Client: The target is a STAS domain-containing protein from Pseudoalteromonas: MYQLPAELIINSVSELKETLLDLLSKQSSIELDISQVTRADTASIQLLCSLQKNLAETQQQITWHGNSNALFAAAKTLGVQDFLALSEQ

The starting binder is this nanobody: EVQLVESGGGLVQPGGSLTLSCAASGFTFSISFMAWYRQAPGKKRELVAGINSDGWAFYMDSVKGRFTISRDNAKNSVYLQMNSLRAEDTAVYYCARISASRGGSYTQSFSWGQGTLVTVSS

Here is the predicted structure of the unmutated complex.
Amino acid sequence: MYQLPAELIINSVSELKETLLDLLSKQSSIELDISQVTRADTASIQLLCSLQKNLAETQQQITWHGNSNALFAAAKTLGVQDFLALSEQ
Amino acid sequence: EVQLVESGGGLVQPGGSLTLSCAASGFTFSISFMAWYRQAPGKKRELVAGINSDGWAFYMDSVKGRFTISRDNAKNSVYLQMNSLRAEDTAVYYCARISASRGGSYTQSFSWGQGTLVTVSS
Repeated sequence: MYQLPAELIINSVSELKETLLDLLSKQSSIELDISQVTRADTASIQLLCSLQKNLAETQQQITWHGNSNALFAAAKTLGVQDFLALSEQ
Repeated sequence: EVQLVESGGGLVQPGGSLTLSCAASGFTFSISFMAWYRQAPGKKRELVAGINSDGWAFYMDSVKGRFTISRDNAKNSVYLQMNSLRAEDTAVYYCARISASRGGSYTQSFSWGQGTLVTVSS
């Protein structure tokens, strides 16, 4: 299980992308903890959508752990909360 | 009751074009995330394209540049324009509504249409 950093923002998106690609290369499942996330921008949400799309090709999805109102709000603002399976619990 | 009714499938030659339609009812279509999936014989059902309520769309790499997903919220309909069709596009195509599950799990929940068969054959 990989813990996402507190700030999912454009300045860190390249680093996040590299980390997610590494997880995909090793995958038996993709499990992300969102408990620390306090900011998420458009680029970061789009990256998560790309990951979800890649996983969907093999009938998989991201397994989310924890809660983050910031992440839920960002996904809802972009209209992808349903595709990401990210809704307030 | 959620209903999704696909139409427009058929037999087409390689390089040809086809437009699939999906008429939706039983939910608020204008705010819903919609998608096309396909299932070839002996294969698992796979995502083809998705579209959010605002018209933002994405495509799997195998169809990008050849297929276009669109929606008409006034007609409660979603479409898939398929161009430059190939034999490997042969499949049953399904319209889907994707919802996030409620109640403590982070899972996608699907409503499916009956499917429409597309056969690409010379």

Consultant: Every structure and change in binding here is predicted rather than measured.

Client: Numbering sequentially along each chain, the first mutant is S109R, in the binder's CDR3 loop, where serine has no lasting contact with the target. Would it help or hurt the interaction?

Consultant: Help, according to the prediction, so it becomes the baseline. Arginine finds no lasting partner either, and binder Y106 loses a hydrogen bond to the backbone of target G66. The contacts don't explain the gain.

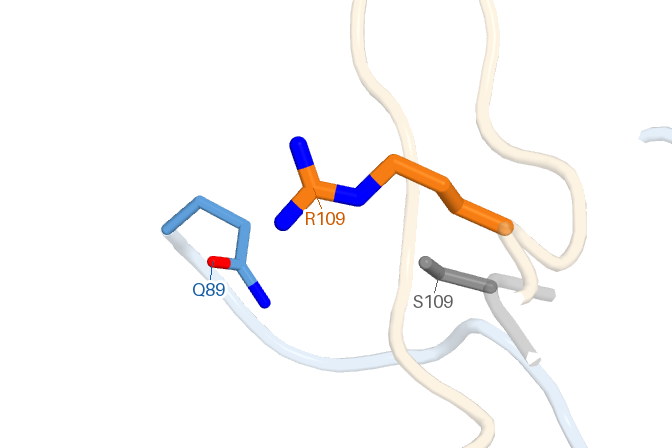
S109R near target Q89, with the old side chain gray, the new one orange and the target blue. These views use one predicted model apiece and draw its polar contacts as dashes; some don't hold up in repeat predictions, and the text doesn't count them.

Client: Binder Q108 lies against target Q61, bonds to it through its own backbone, and hydrogen-bonds to the backbone of target F83. R109 has no regular partner. Can you tell me whether Q108L with R109Q improves or worsens binding?

Consultant: It greatly worsens predicted binding, leaving no reliable docking arrangement. Leucine's side chain cannot hydrogen-bond as glutamine's does, which may matter, but the two replacements can't be separated.

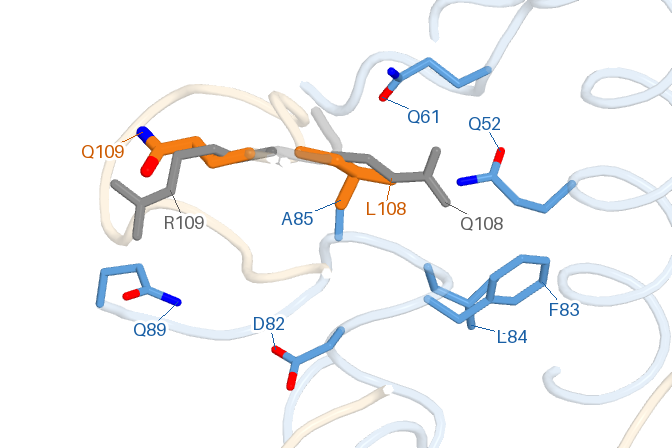
Q108L and R109Q overlaid on the baseline pose, near target Q61 and F83.

Client: G104 in CDR3 only grazes target H65. Does G104P enhance binding?

Consultant: Yes, it is predicted to, and it joins the baseline. Proline brushes target W64, H65 and G66, and binder Y106 regains its bond to G66. With so little direct contact, proline may work by stiffening the loop in a useful shape.

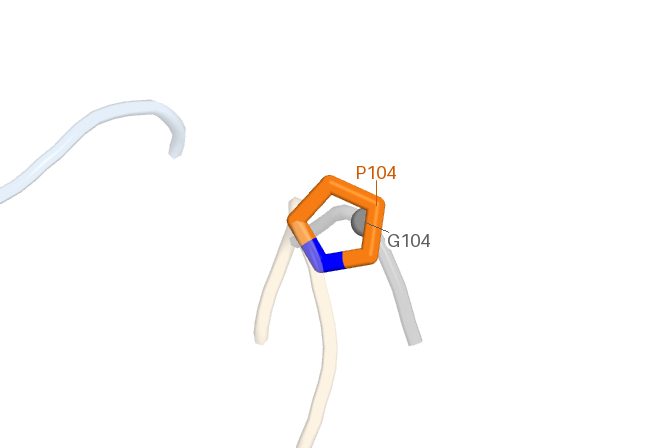
G104P in close-up, with no target residue near enough to draw.

Client: S99 in CDR3 lightly touches target D82. Is the binder improved by S99N?

Consultant: It appears not; modelled binding worsens sharply, and the complex becomes uncertain. Serine's faint contact doesn't account for so large a drop.

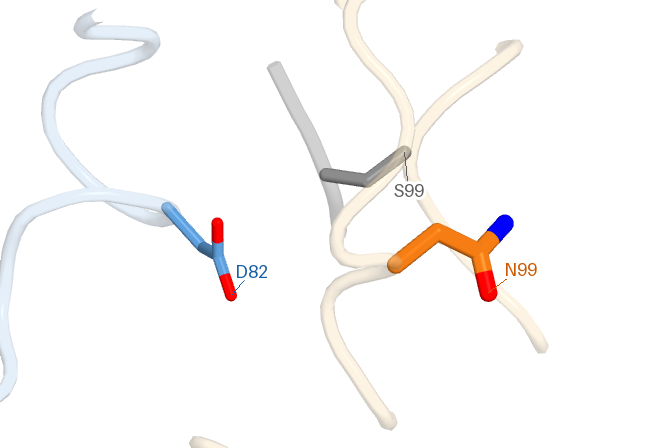
S99N beside target D82.

Client: The backbone of Y59 in CDR2 hydrogen-bonds to target K53, and S105 in CDR3 rests against target H65. Would Y59I with S105P help or hurt?

Consultant: Help, by prediction, and both enter the baseline. I59 has no persistent contact, while P105 stays against H65. Binder A100, P104 and Y106 gain packing with target S87, G66 and N67, respectively, though binder F33 leaves target D82 and Y106 again loses its G66 bond. A second proline may further set the loop's shape, but neither replacement can take sole credit.

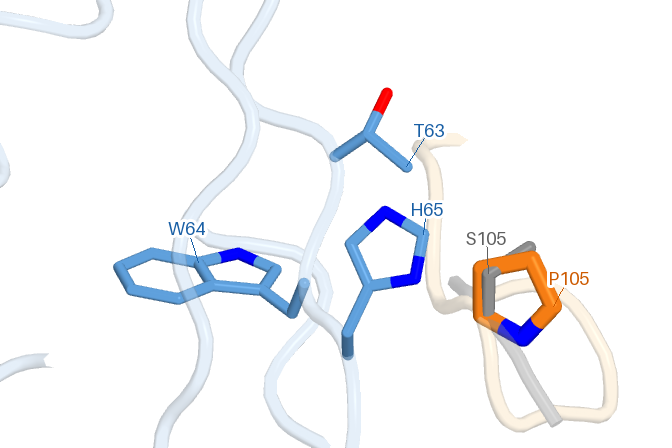
S105P beside target T63, W64 and H65.

Client: W56 in CDR2 sits against target V80. Y106 in CDR3 pairs backbones with target W64, contacts W64, N67 and F72, and hydrogen-bonds to N67. Does W56L with Y106L improve or worsen binding?

Consultant: It worsens it severely in the model, with no trustworthy placement of the binder. Two smaller side chains probably cover less surface, and leucine cannot make tyrosine's side-chain hydrogen bond. Either replacement could be responsible.

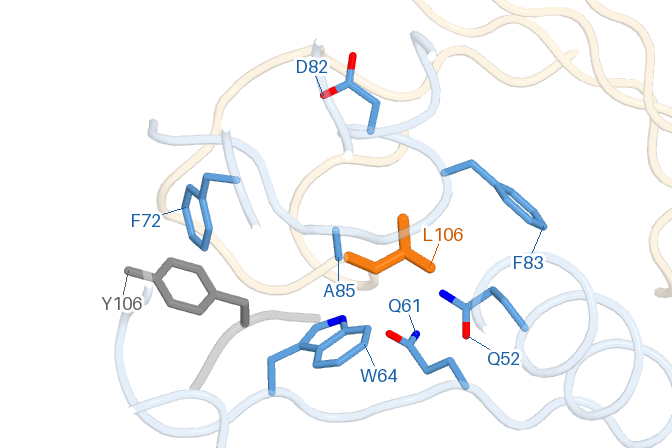
Y106L overlaid on the baseline pose, with target residues including W64 and F72.

Client: In CDR3, I98 contacts target F83 and P105 contacts target H65. Does the I98T, P105R mutant enhance binding?

Consultant: No, computed binding falls steeply, and no dependable pose emerges. Threonine offers the phenyl ring less nonpolar surface, while arginine removes proline's restraint, so both may contribute.

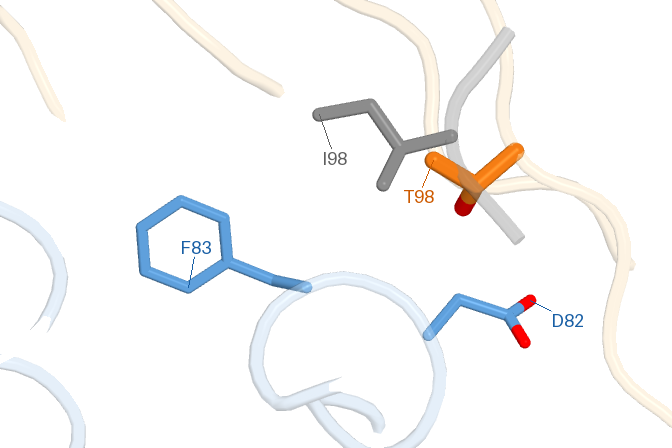
I98T overlaid on the baseline pose, near target D82 and F83.

Client: S101 in CDR3 just brushes target Q89. Is the binder improved by S101L?

Consultant: It appears not; predicted binding worsens. Leucine makes no sustained contact, so it may add hydrophobic bulk with nowhere to bury it.

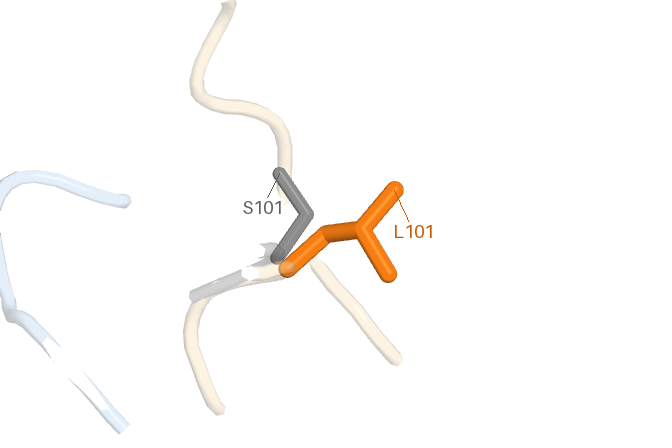
S101L in close-up, with no target residue near enough to draw.

Client: Would P105G, at the binder position resting on target H65, help or hurt?

Consultant: Hurt, the prediction says. Glycine only skims target T63, W64 and H65, and the packing that binder A100, P104 and Y106 gained earlier disappears. That fits proline holding its neighbours against this strand and the nearby loops.

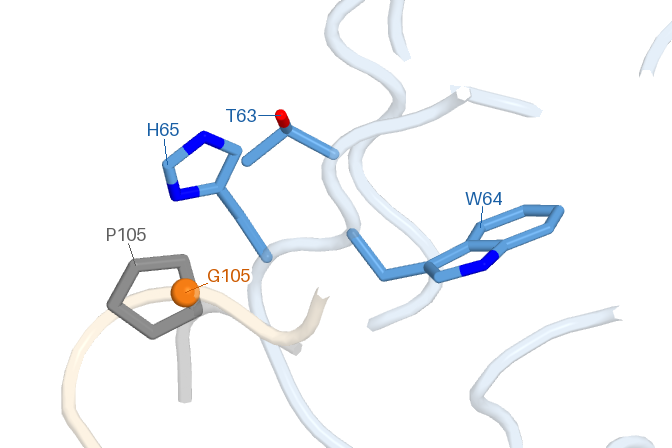
P105G beside target T63, W64 and H65.

Client: R102 in CDR3 leans on target Q89. Can you tell me whether R102G improves or worsens binding?

Consultant: It is expected to worsen it greatly. The binder docks differently, with G102 pairing backbones with target A40. Losing the long side chain and loosening the loop may undermine the original fit.

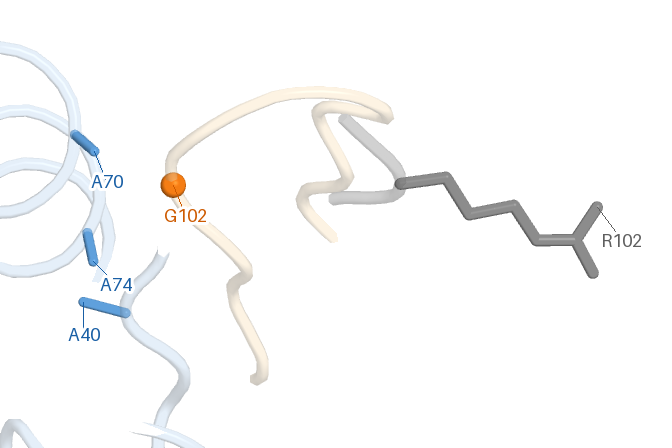
R102G with the baseline overlaid on the mutant's pose, near target A40, A70 and A74.

Client: In CDR3, P105 meets target H65, and T107 lies against target Q61 and T63. Does P105R with T107A enhance binding?

Consultant: No, it reduces predicted binding. R105 only grazes target Q89, and A107 target Q61 and A85. Hydrogen bonds rearrange elsewhere, and binder M60 and A100 lose packing with target E57 and S87. Looser seating of the loop is a plausible cause. P105R fares much worse alongside I98T, which hints that I98 matters.

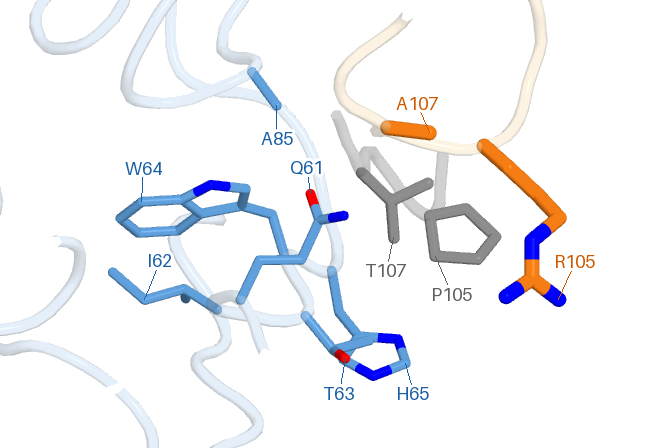
P105R and T107A near target Q61, T63, H65 and A85.

Client: F33 in CDR1 contacts target F83, and binder R102 contacts target Q89. Is the binder improved by F33I with R102D?

Consultant: It appears not; modelled binding is far worse, with no convincing complex. The cause could be the lost aromatic contact, the shorter and oppositely charged residue at 102, or both.

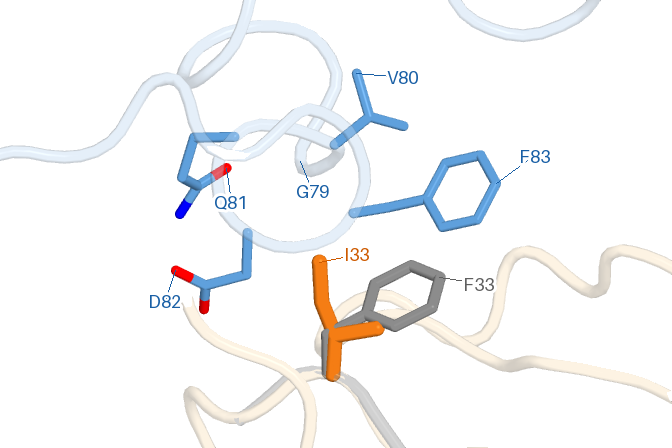
F33I overlaid on the baseline pose, near target V80, D82 and F83.

Client: Would Y106R, replacing the binder tyrosine that lies among target W64, N67 and F72, help or hurt?

Consultant: Neither, really, in the prediction, so the baseline stands. Arginine keeps the backbone pairing and packing with W64 and the hydrogen bond to N67, but no longer packs against N67 or F72. Binder N52 gains a bond to target L78, while binder A100 loses contact with target S87 and Q89. Arginine's length and flat, polar tip probably cover much of tyrosine's role.

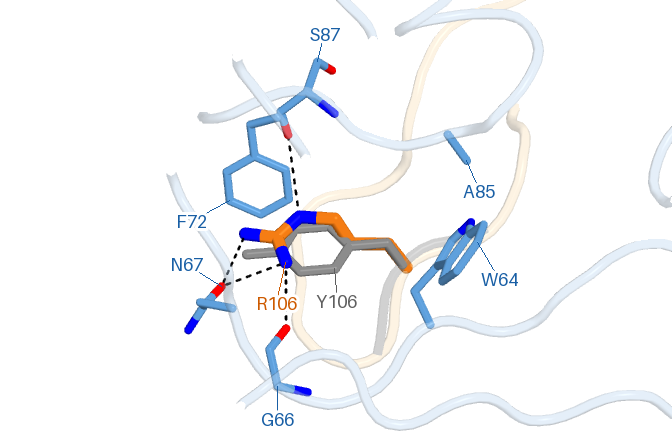
Y106R among target W64, N67 and F72.

Client: N52 in CDR2 touches target G79 and hydrogen-bonds to its backbone. Does N52H, together with that same Y106R, improve or worsen binding?

Consultant: It worsens computed binding. Histidine touches G79 without the hydrogen bond. R106 now also reaches target F72 and bonds to the backbones of G66 and S87, while binder A100 loses the same contacts as before. Since Y106R alone is neutral, N52H is the likely cause, perhaps because its ring cannot reproduce asparagine's bonding geometry.

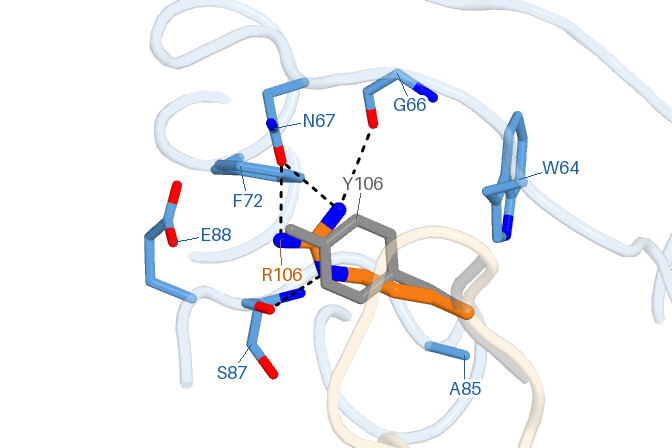
Y106R in the double mutant, near target W64, G66, N67, F72 and S87.

Client: Back at binder S99, which grazes target D82, does S99Y enhance binding?

Consultant: No, predicted binding is essentially unaltered, and serine stays. Tyrosine only brushes target D82 and Q89. Since such a large ring is tolerated, size alone is unlikely to explain the result with asparagine.

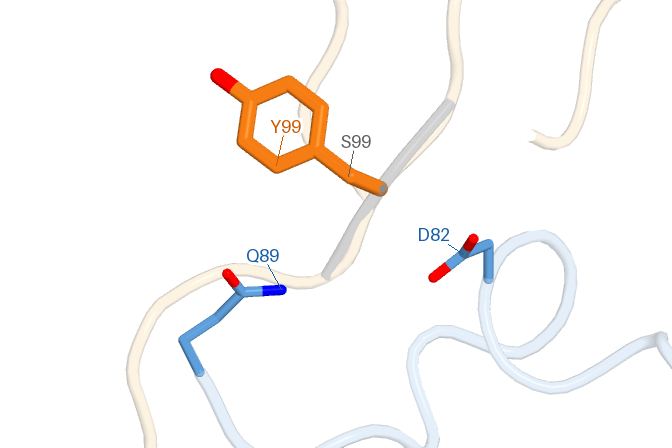
S99Y near target D82 and Q89.

Client: Is the binder improved by P105M, again opposite target H65?

Consultant: It appears not; modelled binding worsens. Methionine contacts both T63 and H65 on the target, and binder N52 gains a bond to target L78. However, binder M60 parts from target E57, and binder A100 from target S87 and Q89. As with glycine, the loss of backbone restraint may be what counts.

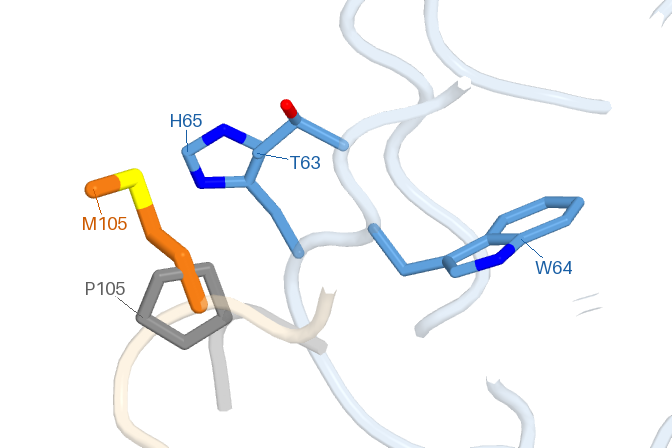
P105M beside target T63, W64 and H65.

Client: Binder T107 rests on target Q61 and T63. Would T107Y help or hurt?

Consultant: Neither, really, as computed, so threonine stays. Tyrosine lightly touches target Q61, I62, T63 and A85. Binder F33 regains target D82, while binder A100 loses its bond to target Q89 and binder P104 its packing with target G66. These shifts may roughly cancel.

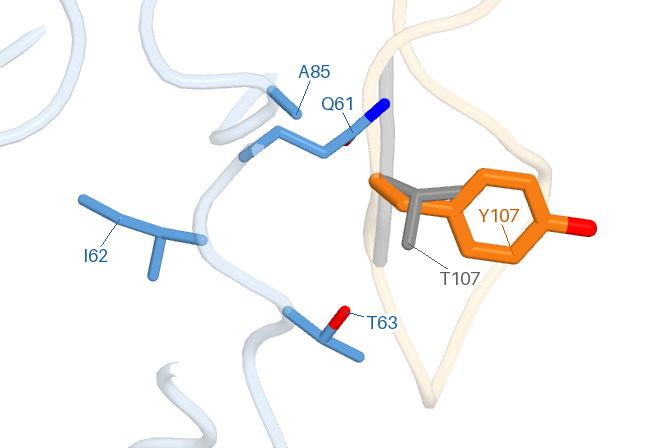
T107Y near target Q61, I62, T63 and A85.

Client: Y106A removes the binder ring that meets target W64, N67 and F72. Can you tell me whether it improves or worsens binding?

Consultant: It worsens predicted binding drastically, and the binder has no reliable placement. Alanine could still pair backbones, so the site seems to need a large side chain able to cover W64 and reach N67, as tyrosine and arginine do.

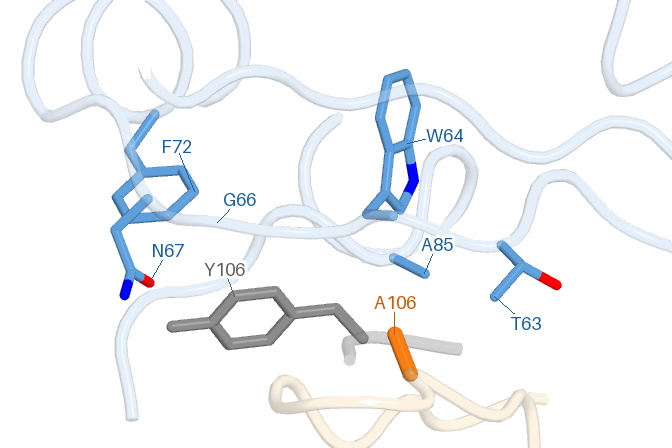
Y106A near target W64, N67 and F72.

Client: Which design is best overall?

Consultant: The one carrying Y59I, G104P, S105P and S109R, which is predicted to bind far better than the start, with a confidently modelled interface: EVQLVESGGGLVQPGGSLTLSCAASGFTFSISFMAWYRQAPGKKRELVAGINSDGWAFIMDSVKGRFTISRDNAKNSVYLQMNSLRAEDTAVYYCARISASRGPPYTQRFSWGQGTLVTVSS

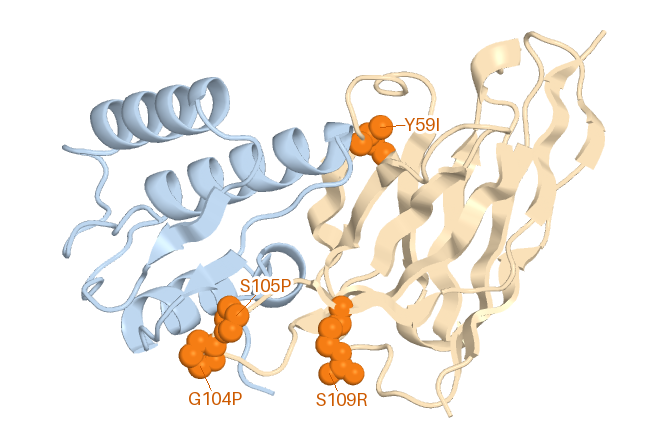
The final complex, with the target pale blue, the binder pale orange and side chains that differ from the start as orange spheres.

Client: What does this target want from a binder?

Consultant: The predictions favor a restrained CDR3 along target residues Q61 to N67. That means prolines at binder positions 104 and 105, followed by a large, hydrogen-bonding side chain at 106, either tyrosine or arginine. They also favor asparagine at binder position 52 for the backbone of target G79, arginine at 102 against target Q89 and, for unclear reasons, arginine at 109.

In the model, binder F33, F58 and I98 gather around target F83, and binder W56 covers target V80, suggesting aromatic or bulky nonpolar side chains there. Binder Q108 adds a hydrogen bond to the backbone of F83. This evidence is weaker, since F58 is never varied and the others change only in double mutants.

The predictions argue against cutting down binder residues 102 or 106, giving up proline at 105, or introducing N52H, S99N or S101L. Tyrosine at 99 or 107 is tolerated but brings no expected gain.